A lone arginine sits in a loop between helical stretches, with two histidines and several acidic side chains nearby. This patch belongs to our target, a Fis family transcriptional regulator from Neptuniibacter, and facing it is an antibody Fv. Every structure and every effect on binding described here comes from a computational prediction, with nothing measured.

Target sequence: MNKSDKKLEKALRESLTEVCDIALESVAGFQWITHRVDFKRFPDSLRIVAVFATDDDISHAKSHREDLYLQSLITDKLTSAGIKLKKPEKQIFLDSEQACDLQCEGDWNRKLLRY

Starting Fv: VH: QVQLTESGPGLVAPSQSLSITCTVSGFSLKSYHVHWVRQPPGKGLEWLVVIWLDDETDYNSALKSRLSISKDNSKSQVFLKMNSLQTDDTAMYYCARFPPMDYWGQGTTLTVSS VL: DIELTQSPATLSVTPGDSVSLSCRASQSVSRYLHWYQQKSHESPRLLIKYASTRESGIPSRFSGSGSGTDFTLSINSVETEDFGMYFCQQGYGTTYTFGGGTKLEIK

Modelled complex:
Amino acid sequence: MNKSDKKLEKALRESLTEVCDIALESVAGFQWITHRVDFKRFPDSLRIVAVFATDDDISHAKSHREDLYLQSLITDKLTSAGIKLKKPEKQIFLDSEQACDLQCEGDWNRKLLRY
Amino acid sequence: QVQLTESGPGLVAPSQSLSITCTVSGFSLKSYHVHWVRQPPGKGLEWLVVIWLDDETDYNSALKSRLSISKDNSKSQVFLKMNSLQTDDTAMYYCARFPPMDYWGQGTTLTVSS
Amino acid sequence: DIELTQSPATLSVTPGDSVSLSCRASQSVSRYLHWYQQKSHESPRLLIKYASTRESGIPSRFSGSGSGTDFTLSINSVETEDFGMYFCQQGYGTTYTFGGGTKLEIK
Repeated sequence: MNKSDKKLEKALRESLTEVCDIALESVAGFQWITHRVDFKRFPDSLRIVAVFATDDDISHAKSHREDLYLQSLITDKLTSAGIKLKKPEKQIFLDSEQACDLQCEGDWNRKLLRY
Repeated sequence: QVQLTESGPGLVAPSQSLSITCTVSGFSLKSYHVHWVRQPPGKGLEWLVVIWLDDETDYNSALKSRLSISKDNSKSQVFLKMNSLQTDDTAMYYCARFPPMDYWGQGTTLTVSS
Repeated sequence: DIELTQSPATLSVTPGDSVSLSCRASQSVSRYLHWYQQKSHESPRLLIKYASTRESGIPSRFSGSGSGTDFTLSINSVETEDFGMYFCQQGYGTTYTFGGGTKLEIK
């Protein structure tokens, strides 16, 4: 990873940490947020996963447009850091600890490979 | 700083229509939902309607036939209209930001009287 | 619609007392229950969100508990500035409702 990629990775982590701090206070059931990226195809390869406690929390969030709120919050924080998502609705995903426990025995390294 | 301010006609005759405006500052209507809530004198809070950040709406089921909500993102304004006013529509009308309802306007009083 | 029943309707207390306010939902609202304070001639102020999370700037003497249908707002050592109305509100459905309120007044 070259110096430009390291700066992008730092900007990504810092921006998503800000999102996490806000979402922990404003989005019920939200737990944490992570990303995957291939810097050879940046930013189109960027995949962002917001993790909720349960699938019921995800269903509630969607019915209350909290998924759209999170999408907007993530997009705004990344844009402020110079990272513009072209298709945020196809690059931002919701998942749950419940789903990871059932499908991947709690192993997020396995769960995140699907993104 | 986040601020919401309601403005409306104050006094309206029965059977007429209400039109009130919520003007917001310090945040974008593209990123937040806005709710209307009313409070009759000496009584509790009654939720009326939401306009979601994607312009979709959900209404209090008892009032749905008389309410409409819209917004103008470029003017930072949300508009509430209520038809066929009666005296029991007399109340303080608030707009509030969501999520969560952490900021409320100061309210505007509507009196419906002949 | 999900109905919220608050009790008691009125609490008369002396500053320094500790009190609990009840909100019961007609069906489960999970943790999607919020508490507001309203003082005379003021707009409502959010105190507790999602049953138990205190809003930023709210004193630690306020706390919320409960899940499902039964919720409690507790005020440990009431101060003179705490007198006023308290409302619960459910955010589980896409059509929201408020409880009828509890008035906290000086004895």

Numbering runs sequentially along each chain, without an antibody scheme. At the outset, the heavy chain lies against the target from His64 to Ser72, while the light chain reaches target Glu25, Ala28, Asp57, His60 and His64, among others. Each variant is built on the current lead, the best design so far, and compared with it.

## Arginine in CDR-L1

Would light-chain Y32R help or hurt the interaction with the target? Hurt, and badly, according to the prediction. The tyrosine rests against target Ala28 and His60 and hydrogen-bonds to Asp57. Arginine might seem a natural partner for that aspartate, yet the variant cannot be placed reliably on the target. A complementary charge is apparently no substitute for the ring's fit.

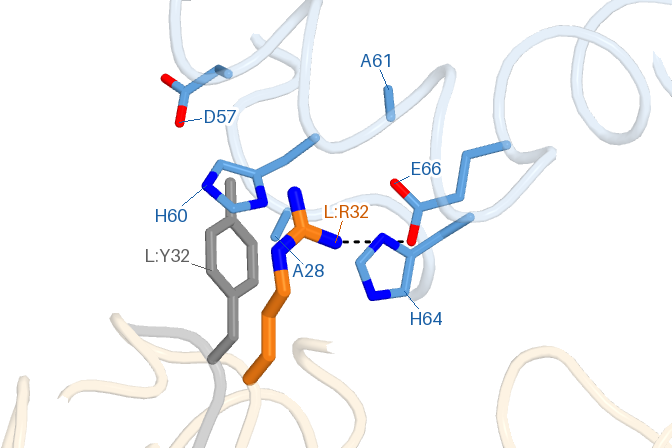
Light-chain Y32R near target Ala28, Asp57 and His60, with the old side chain gray, the new one orange and target residues blue. The close-ups each come from a single predicted structure, whose polar contacts are dashed; the discussion ignores those that don't recur across predictions.

## Methionine in CDR-L1

Would you expect light-chain Y32M to help this binder engage the target? No, it is predicted to hinder engagement severely. Again, no dependable arrangement emerges. Methionine offers hydrophobic bulk, but neither a flat face for target His60 nor a hydroxyl for Asp57, which suggests that greasiness alone is insufficient. The tyrosine stays.

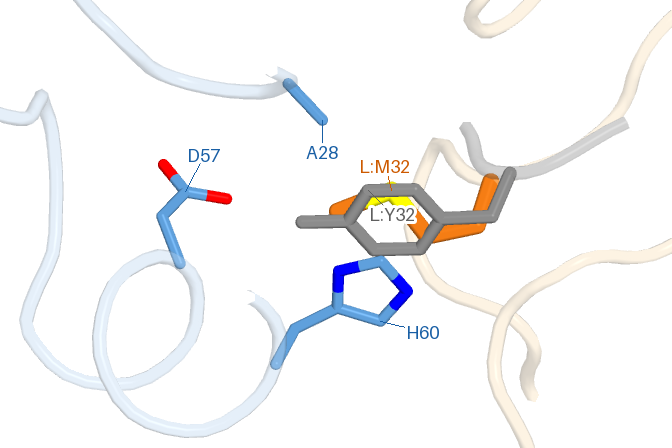
Light-chain Y32M beside target Ala28, Asp57 and His60.

## Serine in CDR-L3

Does the light-chain G93S variant enhance binding to the target? Yes, it enhances predicted binding and becomes the current lead. Glycine and serine make the same backbone hydrogen bond to target His64, so the contacts do not explain the gain. Serine is less flexible and may steady the loop.

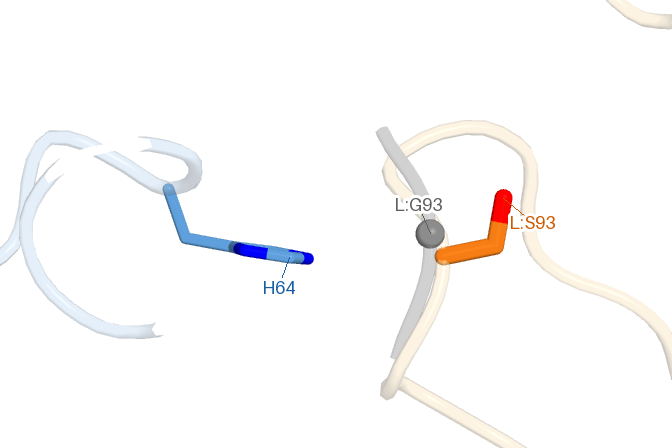
Light-chain G93S next to target His64.

## Glutamate in CDR-H2

Can heavy-chain W52E be regarded as beneficial for engagement of the target? No, it is computed to be highly detrimental. Tryptophan spreads its rings against target His64 and Arg65. Glutamate could in principle pair with the arginine, but the modelled complex becomes uncertain, probably because a broad supporting surface has gone.

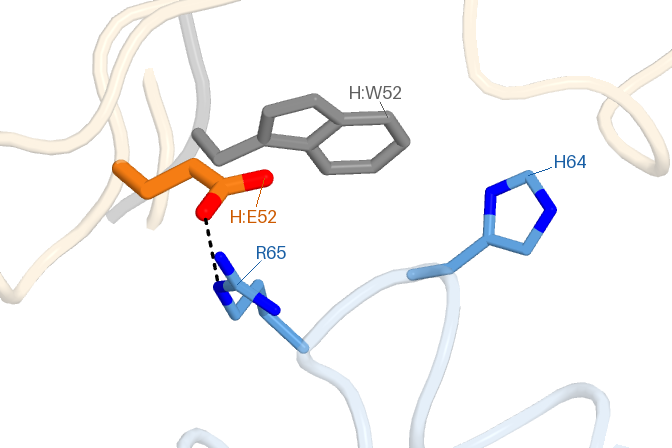
Heavy-chain W52E with target His64 and Arg65.

## Glutamate in CDR-L3

Would light-chain G91E help or hurt the interaction? Help, the prediction says, and we carry it forward. The backbone hydrogen bonds to target His60 and His64 persist, and the new side chain leans against His60. That added contact seems to outweigh the costs: the carboxylate lies near the similarly charged target Glu66, and heavy-chain His33 and light-chain Ser93 both lose hydrogen bonds to target His64.

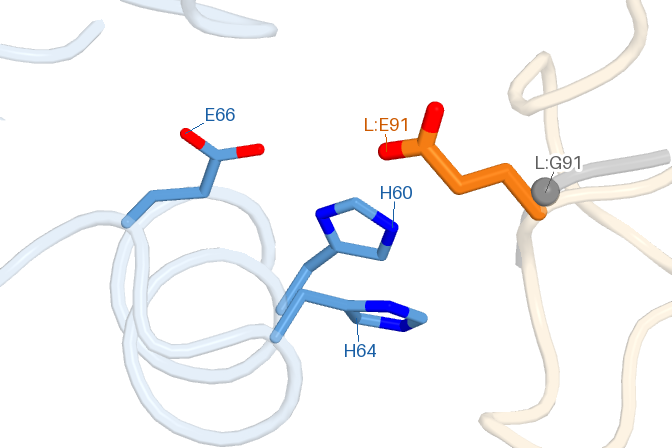
Light-chain G91E among target His60, His64 and Glu66.

## Tyrosine in CDR-H2

Would you expect heavy-chain W52Y to help the binder engage? Yes, it is expected to help, and it joins the current lead. Tyrosine covers target His64 and Arg65 as tryptophan does. Elsewhere, light-chain Glu91 gains a hydrogen bond to target His60, while light-chain Thr94 eases away from target His64. Perhaps the smaller ring preserves aromatic support while letting the Fv settle differently.

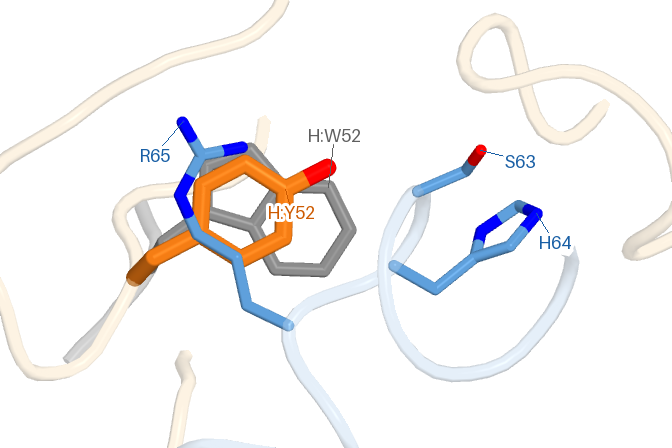
Heavy-chain W52Y beside target Ser63, His64 and Arg65.

## Phenylalanine in CDR-H1

Does the heavy-chain Y32F variant enhance binding? No, predicted binding is essentially unaltered. Either ring lies against target Tyr69, so the hydroxyl appears to contribute little in this setting. The current lead keeps its tyrosine.

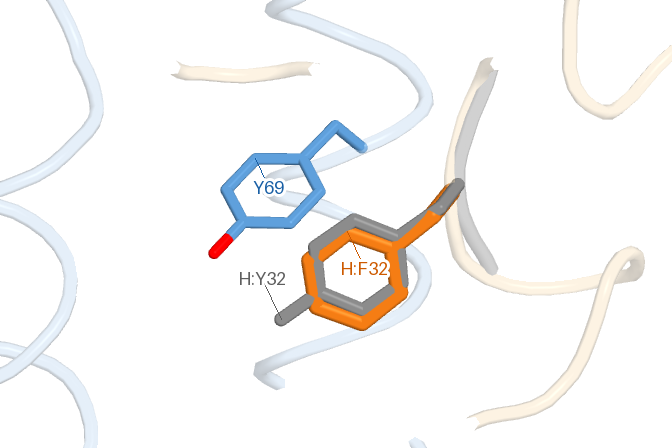
Heavy-chain Y32F next to target Tyr69.

## Replacements in CDR-H2 and CDR-H3

Can heavy-chain L53F + F98N be regarded as beneficial? No, the pair is predicted to be strongly detrimental. Phenylalanine at 53 retains leucine's contacts with target Leu68 and Tyr69, while position 98 goes from grazing target His64 and Glu66 to grazing Ser26.

The losses appear in a neighbouring loop: heavy-chain Ser31 gives up hydrogen bonds to target Ser72 and Asp76, and heavy-chain Tyr32 leaves target Tyr69. New contacts from heavy-chain His33 and light-chain Thr94 evidently fail to compensate. The heavy chain may have shifted, but we cannot say which replacement is responsible.

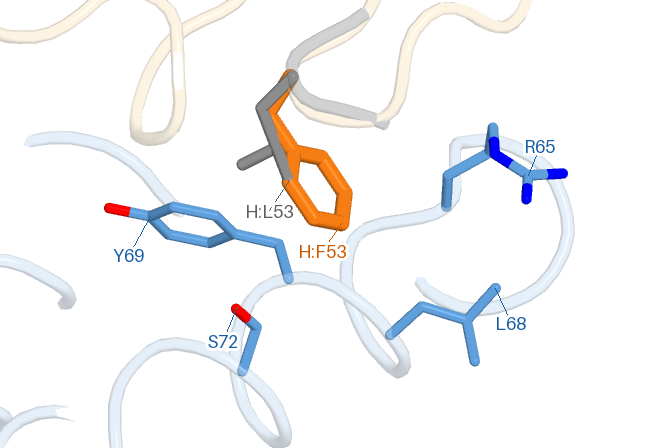
Heavy-chain L53F near target Arg65, Leu68, Tyr69 and Ser72, with the old binder overlaid on the new pose.

## Valine in CDR-L3

Would light-chain T94V help or hurt? Neither, really, in the prediction, so it is set aside. Threonine only brushes target Ser63 and His64, and the similarly shaped valine does likewise. With so little contact, trading a hydroxyl for a methyl group plausibly matters little.

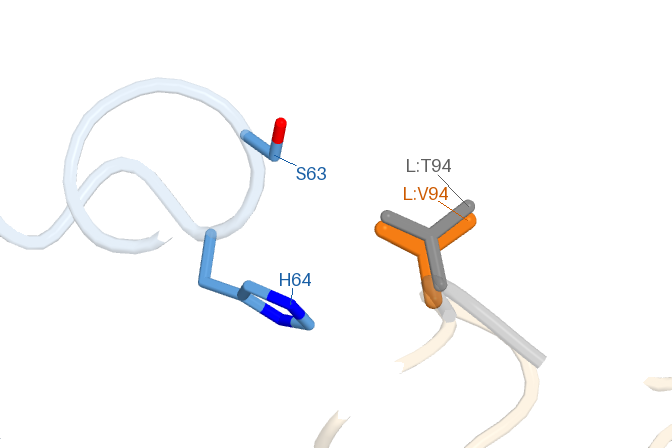
Light-chain T94V near target Ser63 and His64.

## Replacements in CDR-H1 and CDR-L3

Would you expect heavy-chain S31I + light-chain T94V to help engagement? Yes, modelled engagement improves, and both enter the current lead. Serine's hydrogen bonds to target Ser72 and Asp76 give way to an isoleucine nestled against Tyr69, Ser72, Leu73 and Asp76, along one face of a target helix. Heavy-chain Tyr32 also gains a hydrogen bond to target Tyr69, and heavy-chain Phe98 closes against target His64.

The valine still only skims the target and makes no real difference alone, so isoleucine probably deserves the credit. Covering a partly hydrophobic surface can be worth more than hydrogen bonds for which water competes.

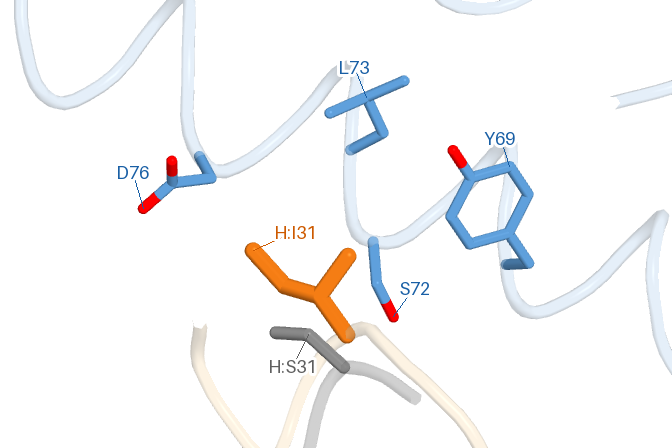
Heavy-chain S31I with target Tyr69, Ser72, Leu73 and Asp76.

## Aspartate in CDR-H2

Does the heavy-chain Y52D variant enhance binding? No, it reduces predicted binding. Aspartate keeps tyrosine's contact with target Arg65 and adds a salt bridge to it, and heavy-chain Asp58 forms another. However, heavy-chain Asp54 loses its own bridge and its contact with target Leu68, and heavy-chain Leu53 parts from target Tyr69. Both acids tried at 52 fare poorly, suggesting that a ring there helps seat the whole loop.

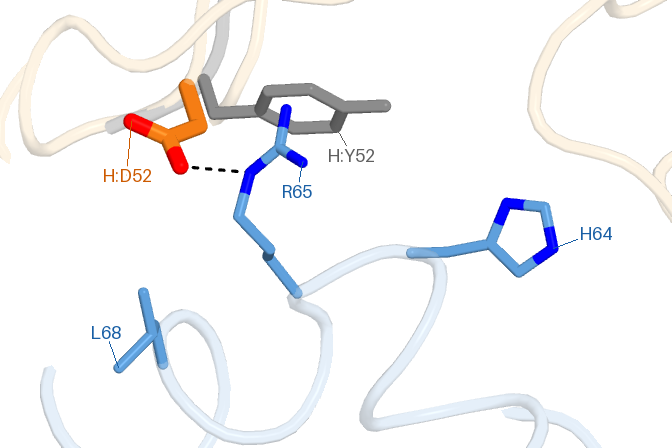
Heavy-chain Y52D beside target His64, Arg65 and Leu68.

## Isoleucine in CDR-L1

Can light-chain Y32I be regarded as beneficial for engagement? No, the computed effect is detrimental. Isoleucine still meets target His60 but lacks tyrosine's contact with Ala28 and hydrogen bond to Asp57. Light-chain Arg31 also loses its salt bridge to target Asp57, and light-chain Glu91 a hydrogen bond to target His60. Although light-chain Tyr50 and Val94 pick up contacts, tyrosine's combination of reach, ring and hydroxyl seems hard to replace.

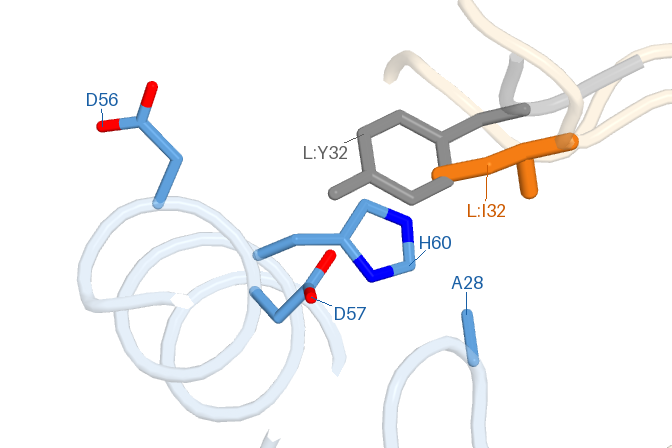
Light-chain Y32I among target Ala28, Asp56, Asp57 and His60.

## Isoleucine in CDR-H2

Would heavy-chain L53I help or hurt the interaction? Neither, really, as modelled, and leucine remains. Moving the branch point keeps the contact with target Leu68 but drops the one with Tyr69. Meanwhile, the backbone of heavy-chain Lys30 gains a hydrogen bond to target Ser72, possibly balancing the loss.

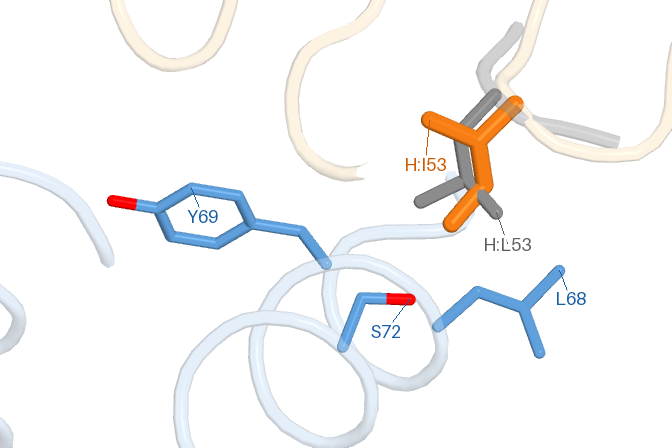
Heavy-chain L53I near target Leu68, Tyr69 and Ser72.

## Leucine in CDR-H3

Would you expect heavy-chain P100L to help the binder engage? No, predicted engagement seems unaffected. Both residues sit against target Ser26, and the larger leucine finds no further partner, which may be why it adds nothing. Proline is retained.

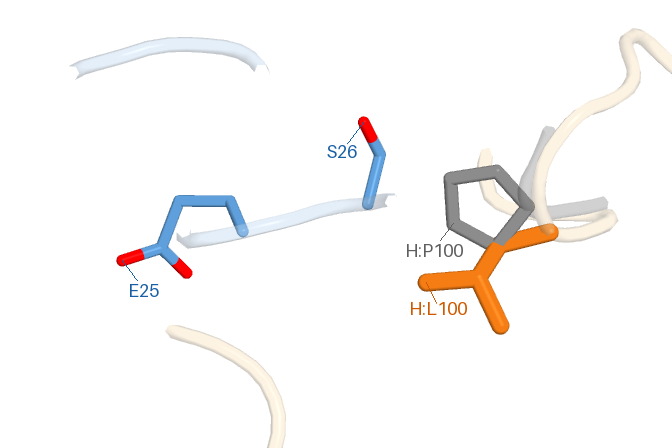
Heavy-chain P100L beside target Glu25 and Ser26.

## Asparagine in CDR-H2

Does the heavy-chain D54N variant enhance binding? No, computed binding is about the same, so aspartate stays. The neutral asparagine still touches target Leu68 but forfeits the salt bridge to Arg65. Heavy-chain Glu56 and Asp58 each form one instead, so neighbouring acids appear able to cover for one another.

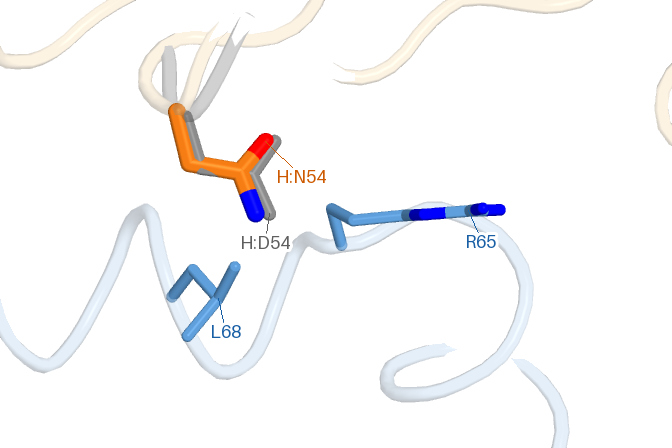
Heavy-chain D54N with target Arg65 and Leu68.

## Replacements in CDR-H2 and CDR-L1

Can heavy-chain D54W + light-chain Y32R be regarded as beneficial? No, the prediction is far worse, with no trustworthy placement on the target. The pair removes both an aspartate that meets target Arg65 and Leu68 and the tyrosine that spans target Ala28, Asp57 and His60. Light-chain Y32R alone is very damaging in the starting design and could suffice here, leaving the tryptophan's own effect unknown.

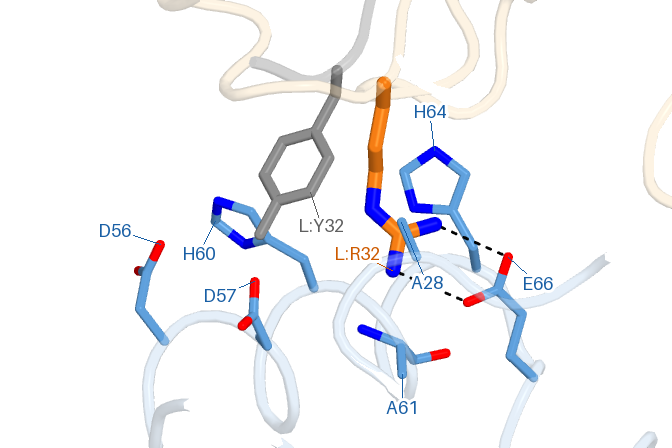
Light-chain Y32R amid target Ala28, Asp57, His60, His64 and Glu66.

## Glycine in CDR-L3

Would light-chain Y92G help or hurt? Neither, really, by prediction, and the current lead stands. This tyrosine hydrogen-bonds to target His64 through its backbone, whereas glycine makes no lasting contact with the target. Other residues also hold that histidine, which may make this one bond dispensable.

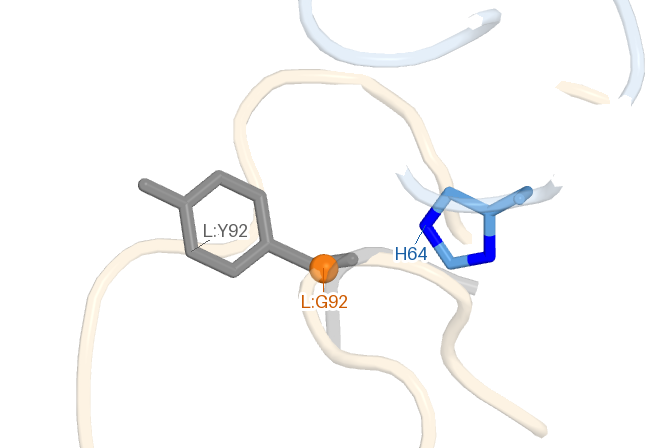
Light-chain Y92G next to target His64.

## What does this target want?

The best design overall carries heavy-chain S31I + W52Y and light-chain G91E + G93S + T94V. It is predicted to engage the target far better than the starting Fv, through a confidently modelled interface.

Final Fv: VH: QVQLTESGPGLVAPSQSLSITCTVSGFSLKIYHVHWVRQPPGKGLEWLVVIYLDDETDYNSALKSRLSISKDNSKSQVFLKMNSLQTDDTAMYYCARFPPMDYWGQGTTLTVSS VL: DIELTQSPATLSVTPGDSVSLSCRASQSVSRYLHWYQQKSHESPRLLIKYASTRESGIPSRFSGSGSGTDFTLSINSVETEDFGMYFCQQEYSVTYTFGGGTKLEIK

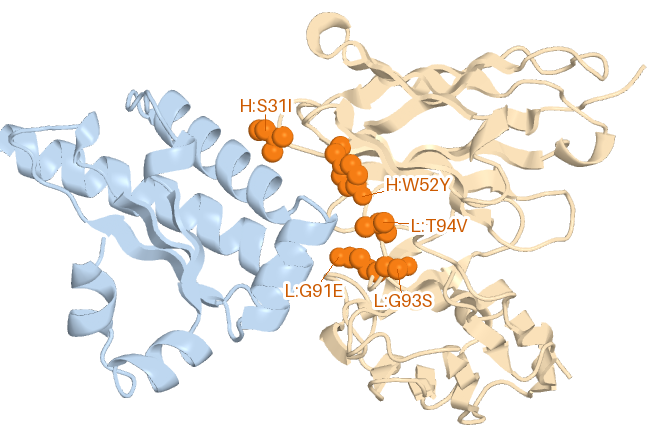
The whole final complex, with the target pale blue, the binder pale orange and side chains that differ from the start as orange spheres.

The predictions favor aromatic side chains at two positions. Light-chain 32 is best as tyrosine, touching target Ala28 and His60 while bonding to Asp57. Heavy-chain 52 calls for a ring against target Arg65, with tyrosine preferred to tryptophan. They also favor isoleucine at heavy-chain 31 along the target helix from Tyr69 to Asp76, glutamate at light-chain 91 against the two target histidines, and serine over glycine at light-chain 93.

An acidic partner for target Arg65 can apparently come from several places in CDR-H2, and heavy-chain 32, 53 and 100 and light-chain 92 and 94 tolerate the single replacements tried. What the predictions discourage is combining heavy-chain L53F + F98N, exchanging light-chain Tyr32 for a charged or aliphatic residue, or putting an acid at heavy-chain 52, even though an opposite charge waits nearby on the target.